The starting design is a 70-residue minibinder with three helices, modelled against ribosome maturation factor RimM from Anseongella ginsenosidimutans.

Target: MATAGFFIVGYVSKTKGLKGELLLKIEAEHPEKYQQTESVFLEIKGKPVPFFVLSFRPQPGKKTAVVTLEDVDSVEKARELTGVSVLLPLSEKIESKSPPFAELKGFQVTDSAIGPLGPIREIVQYPGHSVAVLTYREREIMFPLNEALIEKIDKQNSELFVNLPEGLLEIYLD

Starting binder: SVERDLRMLEKIARLVDRYEEDLEMIQFLGIVVGEIAKRNRGQSRRSPIGIAIRRLRRKIFRVIRRLLLR

The two are predicted to dock like this:
Amino acid sequence: MATAGFFIVGYVSKTKGLKGELLLKIEAEHPEKYQQTESVFLEIKGKPVPFFVLSFRPQPGKKTAVVTLEDVDSVEKARELTGVSVLLPLSEKIESKSPPFAELKGFQVTDSAIGPLGPIREIVQYPGHSVAVLTYREREIMFPLNEALIEKIDKQNSELFVNLPEGLLEIYLD
Amino acid sequence: SVERDLRMLEKIARLVDRYEEDLEMIQFLGIVVGEIAKRNRGQSRRSPIGIAIRRLRRKIFRVIRRLLLR
Repeated sequence: MATAGFFIVGYVSKTKGLKGELLLKIEAEHPEKYQQTESVFLEIKGKPVPFFVLSFRPQPGKKTAVVTLEDVDSVEKARELTGVSVLLPLSEKIESKSPPFAELKGFQVTDSAIGPLGPIREIVQYPGHSVAVLTYREREIMFPLNEALIEKIDKQNSELFVNLPEGLLEIYLD
Repeated sequence: SVERDLRMLEKIARLVDRYEEDLEMIQFLGIVVGEIAKRNRGQSRRSPIGIAIRRLRRKIFRVIRRLLLR
């Protein structure tokens, strides 16, 4: 079963060794394409649970790979993952089509607490998240776009009114 | 600059603690740290910034797993 925003790369076939190595069966074509991935998601209880990839070693001539994941450091933990699907974000495939909130590019943003922030320069898609990018006080600001944070969209005037989480802008400001 | 990125990581760490039960916010903070990691890929993993990035990403992943699997 596919989790929204992800696709299945393969699954955990069995454990390898005593220190938590996993043998993955790769269902995607060309297993070598995934050798440099920094993290993967494991489908646990129907949810995409993230793990850092410590090593990824495709086996020559096979659709298998030996993988070590952070925090999966014993055979006991690895054994619990047998049969689990390995996921990667769909954004790596075709996420450029009509992405959510794309029409907001160029909109003037006003925050309920801070006031005017300026126009959206770019909207970037991440797995399950749309992120707006703008320049405010000479700093590149990223903030999430979702219905919880959007107070009002005024399409006629190209204005977006948001209620950003307290503390978020301070990340980017001195 | 590396110094600014270190300060950003400190502020993000405090927000992870403040919003520890808010899955969407934690996932967003993970995205921001990921972008900081991308612009610092030329730095050694043993450098102060490399260590800070890895520690914070690890913490964020663990919080995400806890929230998703509760």

All structures and outcomes here are computed predictions, and binding has not been measured.

Binder helix 1 lies along the target's C-terminal stretch, from Glu166 to Asp174. Helix 2 sets Phe28 into a hydrophobic patch and reaches target Tyr126 and His129. Helix 3 meets a separate surface around target Pro50 and Phe52. Each trial makes one or more swaps in the parent, the best binder so far.

## Trial 1: Phe28Tyr

Binder Phe28 rests against target Val131, Met142, Phe143, Pro144 and Leu168. What does adding a hydroxyl do?

Result: The variant comes out behind in the prediction and cannot be placed reliably. Burying a polar group in this greasy patch is probably costly.

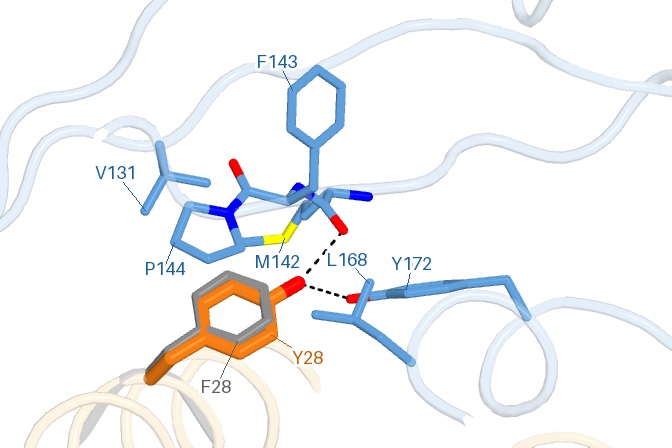
Phe28Tyr (old side chain gray, new orange) amid target residues (blue) including Val131, Met142 and Phe143. Only one of the repeated predictions is pictured each time, with dashes for its possible hydrogen bonds; a bond that most other predictions lack is treated as absent in the text.

## Trial 2: Tyr19Trp/Met25Phe

In the binder's first loop, Tyr19 touches target Pro165 and hydrogen-bonds to the Glu166 backbone. Met25, on helix 2, touches target Pro165 and Leu168. How do bulkier side chains fare?

Result: The variant is about level with the parent, which stays. Both new residues keep the old contacts, and Trp19 also leans on target Glu166, suggesting room for bulk but little reward.

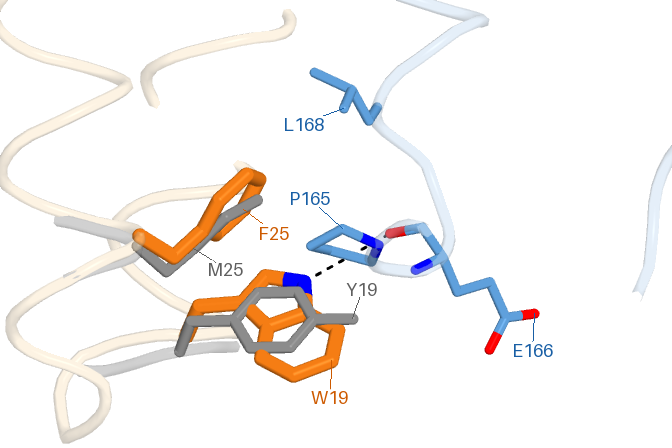
Tyr19Trp/Met25Phe beside target Pro165, Glu166 and Leu168.

## Trial 3: Arg4Tyr/Ala13Ser

On binder helix 1, Arg4 forms a salt bridge with target Asp174 but lies near the similarly charged Arg139. Binder Ala13 makes no lasting contact. What follows from swapping both?

Result: This design is superior by the score and becomes the parent. Tyr4 packs against target Arg139 and Tyr172 and hydrogen-bonds to the latter's backbone, while Ser13 stays off the interface. Trading repulsion for packing is a plausible cause, though neither swap is tested alone.

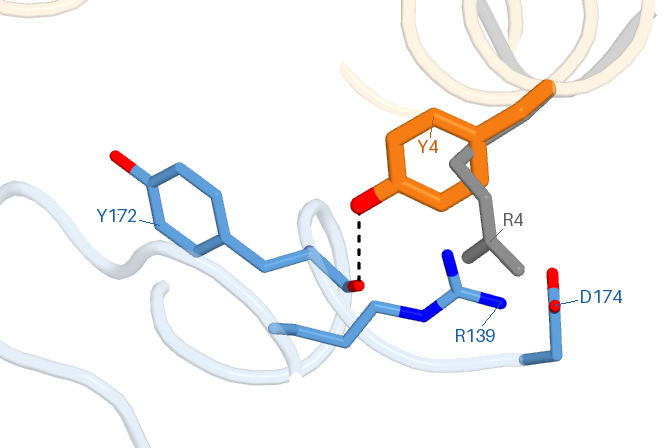
Arg4Tyr with target Arg139, Tyr172 and Asp174.

## Trial 4: Tyr19Asn

The binder's loop residue Tyr19 hydrogen-bonds to the backbone of target Glu166. Can a small amide take its place?

Result: Asparagine falls behind in the prediction, leaving the binder's placement uncertain. Since tryptophan is tolerated, the position may need a large ring's reach.

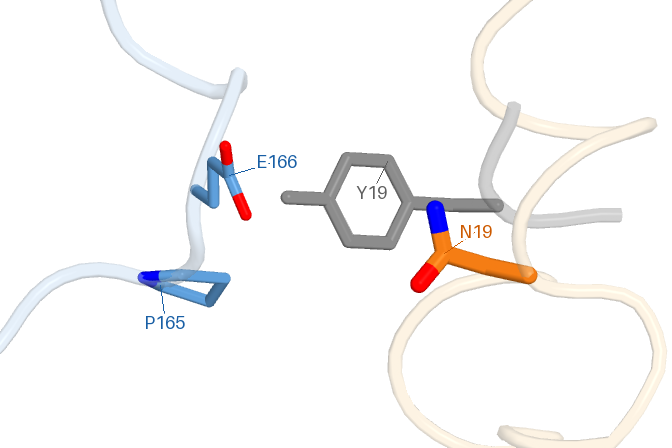
Tyr19Asn near target Pro165 and Glu166.

## Trial 5: Lys11Leu/Leu68Tyr

Lys11, on binder helix 1, touches target Ile171 and bonds to the Leu173 backbone. Leu68, on helix 3, contacts target Lys47 and Val49. How does this pair of swaps do?

Result: It is inferior by the score, with no dependable pose. Leucine cannot make lysine's side-chain hydrogen bond, but either swap could be responsible.

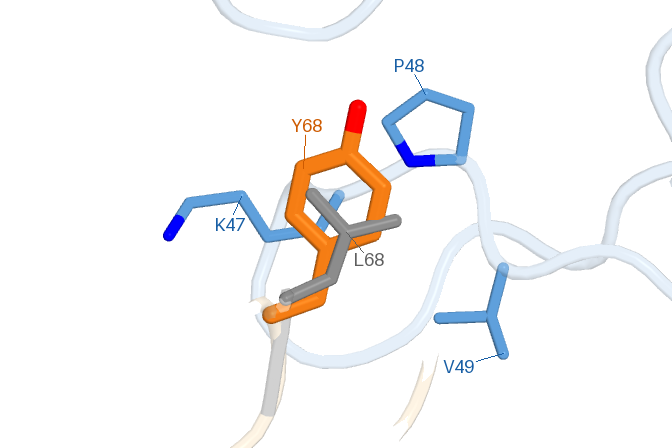
Leu68Tyr beside target Lys47, Pro48 and Val49.

## Trial 6: Tyr4Glu

Binder Tyr4 lies against target Arg139 and Tyr172. Does a negative charge suit this spot?

Result: The prediction puts glutamate behind and settles on no clear arrangement. Any attraction to target Arg139 apparently fails to replace the ring's packing and hydrogen bond, and target Asp174 may repel the acid.

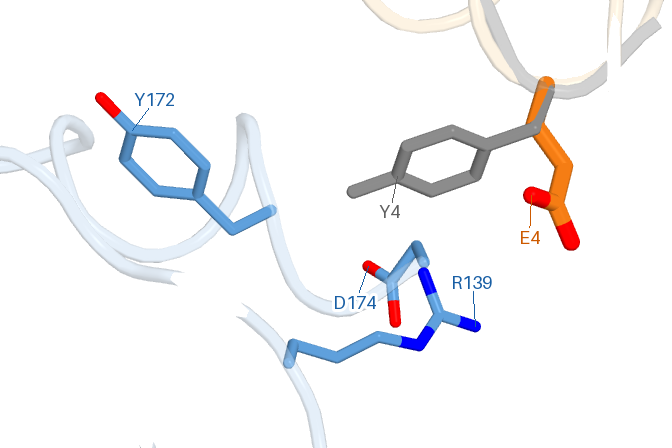
Tyr4Glu with target Arg139, Tyr172 and Asp174.

## Trial 7: Tyr4Met/Arg18Pro/Arg57Asn

Binder Tyr4 contacts target Arg139 and Tyr172. Arg18 (helix 1) and Arg57 (helix 3) form salt bridges with target Glu166 and Glu38, respectively. What happens when all three change?

Result: The combination comes out behind in the prediction. Met4 keeps only target Arg139, while Pro18 and Asn57 hold no contacts. Proline may also disturb the helix, but the effects cannot be separated.

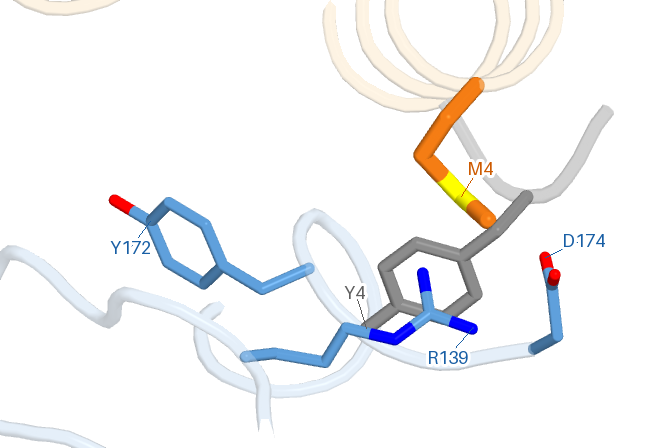
Tyr4Met alongside target Arg139, Tyr172 and Asp174.

## Trial 8: Leu29Ser/Arg58Lys

Leu29, on binder helix 2, grazes target Ile171, and Arg58, on helix 3, forms a salt bridge with target Glu70. How do serine and lysine compare?

Result: By the score, the variant is inferior. Ser29 is out of contact, and Lys58 touches target Glu70 without the salt bridge. Binder Met25 also loses target Leu168, so both packing and charge pairing may suffer.

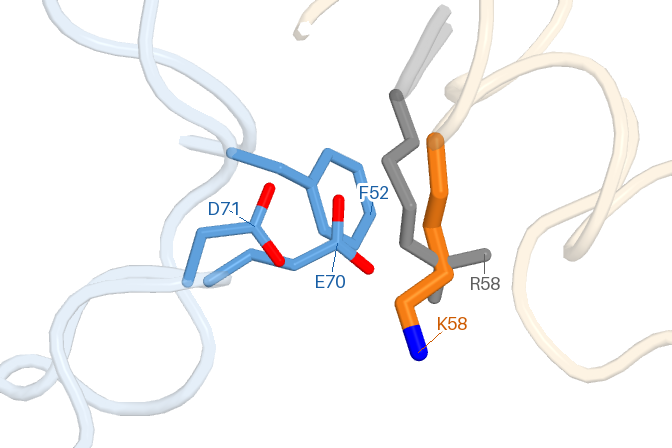
Arg58Lys near target Phe52, Glu70 and Asp71.

## Trial 9: Lys11Met/Ile12Lys

Binder Lys11 and Ile12 both touch target Ile171, and the lysine bonds to the backbone of target Leu173. What if the positive charge shifts by one position?

Result: The design lands far behind in the prediction, without a trustworthy placement. Removing the bonding amine and putting a charge beside the target's nonpolar Ile171 could each contribute.

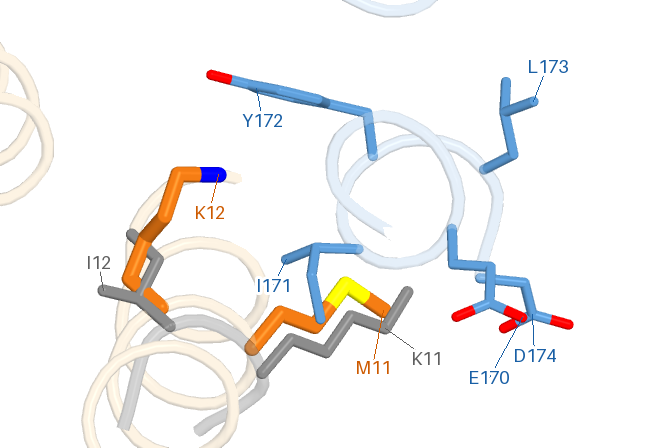
Lys11Met/Ile12Lys along target Glu170 to Asp174.

## Trial 10: Phe61Ala

Phe61, on binder helix 3, covers target Ser39, Pro50, Phe51 and Phe52. What does removing its ring do?

Result: The variant comes out far ahead in the prediction and is the new parent. Ala61 has no stable target contact, and binder Arg57, Leu68 and Leu69 lose some packing too. These losses do not explain the gain, though helix 3's contacts may have competed with the seating of the other helices.

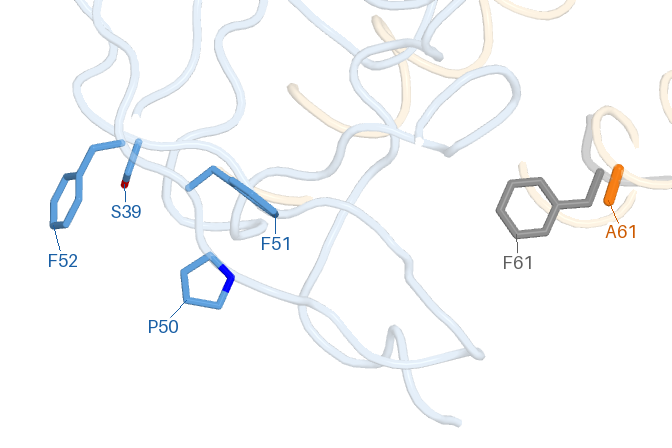
Phe61Ala with target Ser39, Pro50, Phe51 and Phe52.

## Trial 11: Leu29Trp

Binder Leu29 only brushes target Ile171. How does a much larger side chain fare?

Result: Tryptophan is inferior by the score. It reaches target Leu168 and Ile171, but binder Met25 loses its contact with Leu168, so the ring may crowd its neighbor.

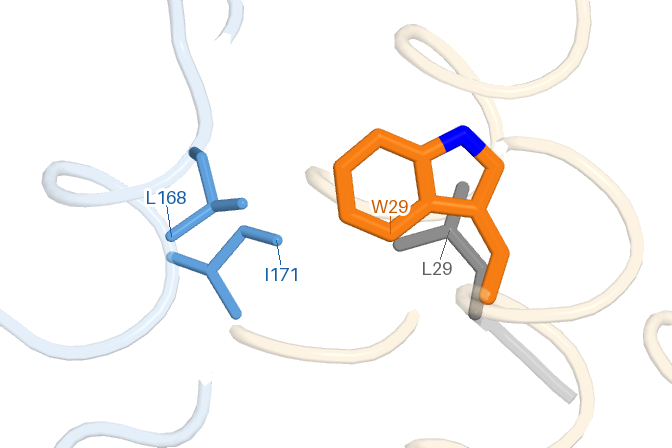
Leu29Trp beside target Leu168 and Ile171.

## Trial 12: Arg14Glu

Arg14, on binder helix 1, has no persistent partner on the target. Does reversing its charge matter?

Result: The prediction is essentially unchanged, and the parent is kept. Glu14 also stays clear of the target, which probably explains the tie.

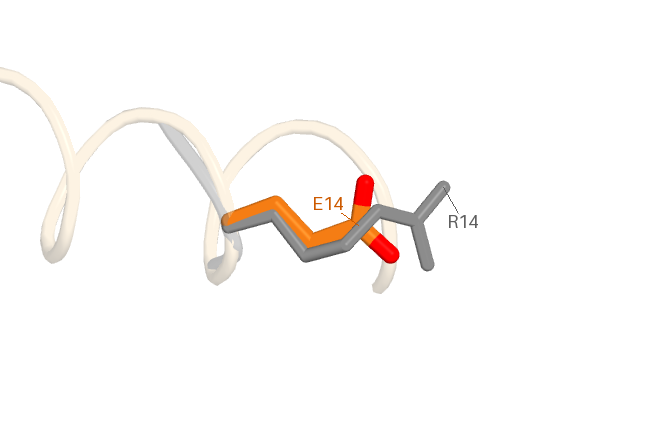
Arg14Glu, with the old binder laid onto the new pose and no target residue near enough to draw.

## Trial 13: Phe28Leu

Binder Phe28 sits among target Val131, Met142, Phe143, Pro144 and Leu168. Can a smaller hydrophobic residue serve?

Result: Leucine is far inferior by the score. It loses target Met142 while keeping the others, and binder Tyr4 stops packing against target Tyr172. The patch seems to need the phenyl ring's size and shape.

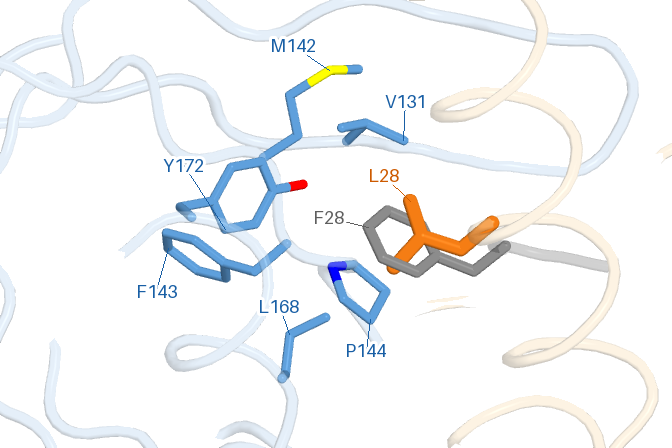
Phe28Leu amid target residues including Met142, Phe143 and Leu168.

## Trial 14: Met25Leu/Gln27Thr/Ala37Lys

On binder helix 2, Met25 touches target Pro165 and Leu168, Gln27 packs against and hydrogen-bonds to target His129, and Ala37 is off the interface. What do these swaps do together?

Result: They come out ahead in the prediction, and all are carried forward. Leu25 keeps target Pro165, Thr27 keeps the hydrogen bond, and Lys37 finds no partner. The backbone of binder Phe28 gains a bond to target His129, which may reflect a closer-fitting helix. No single swap can be credited.

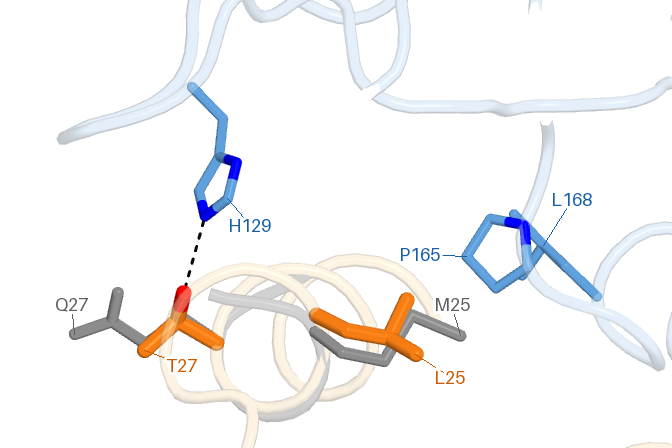
Met25Leu/Gln27Thr with target His129, Pro165 and Leu168.

## Trial 15: Arg7Ala/Phe28Gly

Arg7, on binder helix 1, forms a salt bridge with target Asp174, while binder Phe28 occupies the hydrophobic patch. What comes of trimming both?

Result: The variant falls far behind in the prediction, and its position on the target is unresolved. Emptying the patch is a likely cause, given the other swaps at position 28, but the missing salt bridge and glycine's flexibility may contribute.

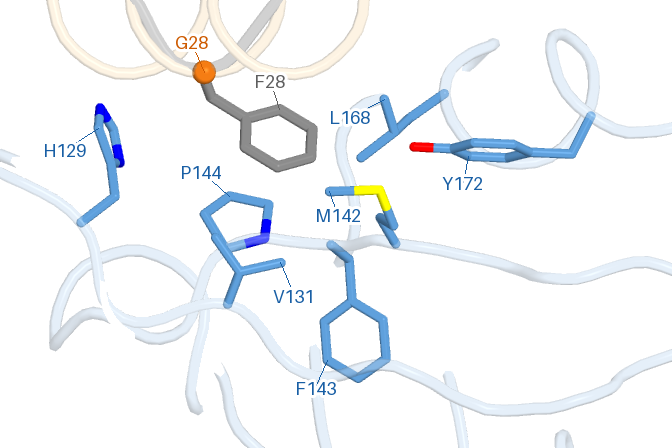
Phe28Gly, with the variant laid onto the earlier design's pose, near target His129, Met142 and Phe143.

## Trial 16: Leu25Lys

Binder Leu25 rests on target Pro165. How does a charged residue do here?

Result: Lysine proves inferior by the score. It still touches the proline, but binder Leu15 loses target Leu168. Methionine, phenylalanine and leucine are all accommodated, so this spot probably prefers nonpolar side chains.

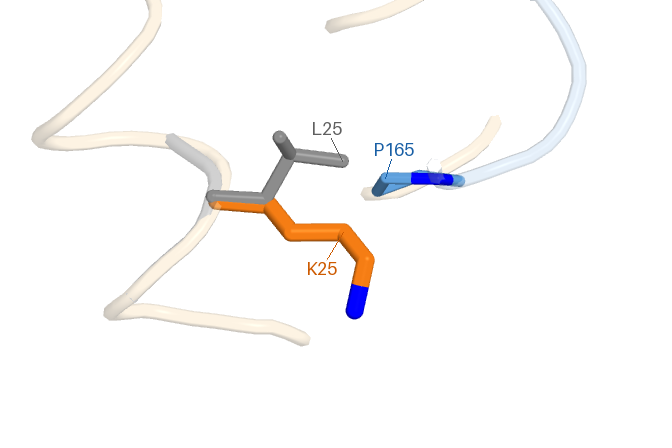
Leu25Lys beside target Pro165, with the old binder laid onto the new pose.

## Trial 17: Lys11Tyr

Binder Lys11 touches target Ile171 and hydrogen-bonds to the backbones of Glu170 and Leu173. Can tyrosine stand in?

Result: The swap comes out behind in the prediction. Tyr11 lies against target Glu170 and Ile171 without those bonds. Lysine's amine likely suits the exposed carbonyls at the end of this target helix.

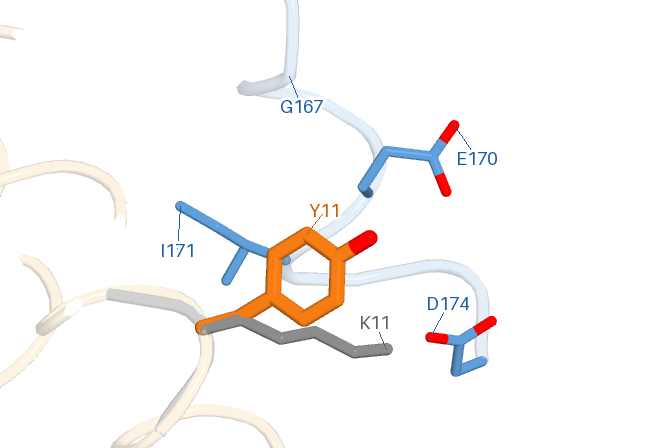
Lys11Tyr near target Glu170, Ile171 and Asp174, with the old binder laid onto the new pose.

## The final design

The best design carries Arg4Tyr/Ala13Ser/Met25Leu/Gln27Thr/Ala37Lys/Phe61Ala and comes out far ahead of the start in the prediction. Its confidently modelled interface uses helices 1 and 2 and their connecting loop, with no steady contact from helix 3.

Final binder: SVEYDLRMLEKISRLVDRYEEDLELITFLGIVVGEIKKRNRGQSRRSPIGIAIRRLRRKIARVIRRLLLR

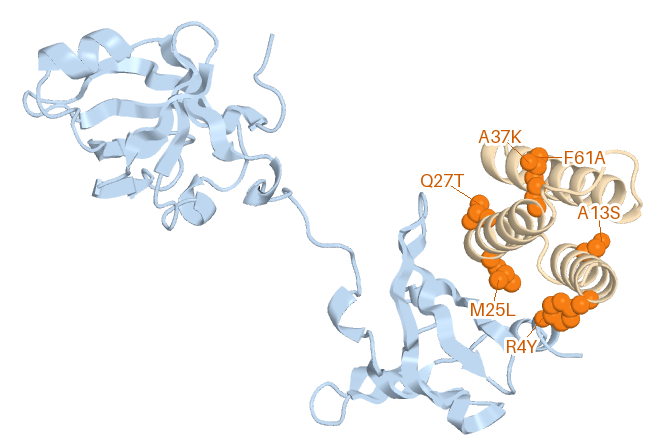
The final complex, with the target pale blue, the binder pale orange and side chains that differ from the start as orange spheres.

## What this target wants

The predictions favor phenylalanine at binder position 28, filling the target patch around Met142 and Leu168. On helix 1 they favor Tyr4 against target Arg139 and Tyr172, and Lys11 bonding to the target backbone. A large aromatic residue suits binder position 19, and a nonpolar one suits 25. The final model also retains binder Ile12 on target Ile171, a hydrogen bond from binder Thr27, and salt bridges from binder Arg7 and Arg18, though none is tested alone.

The predictions argue against a hydroxyl or a smaller side chain at 28, glutamate at 4, lysine at 25, tryptophan at 29 and losing the amine at 11. At 61 they favor alanine over phenylalanine, even though it touches less of the target.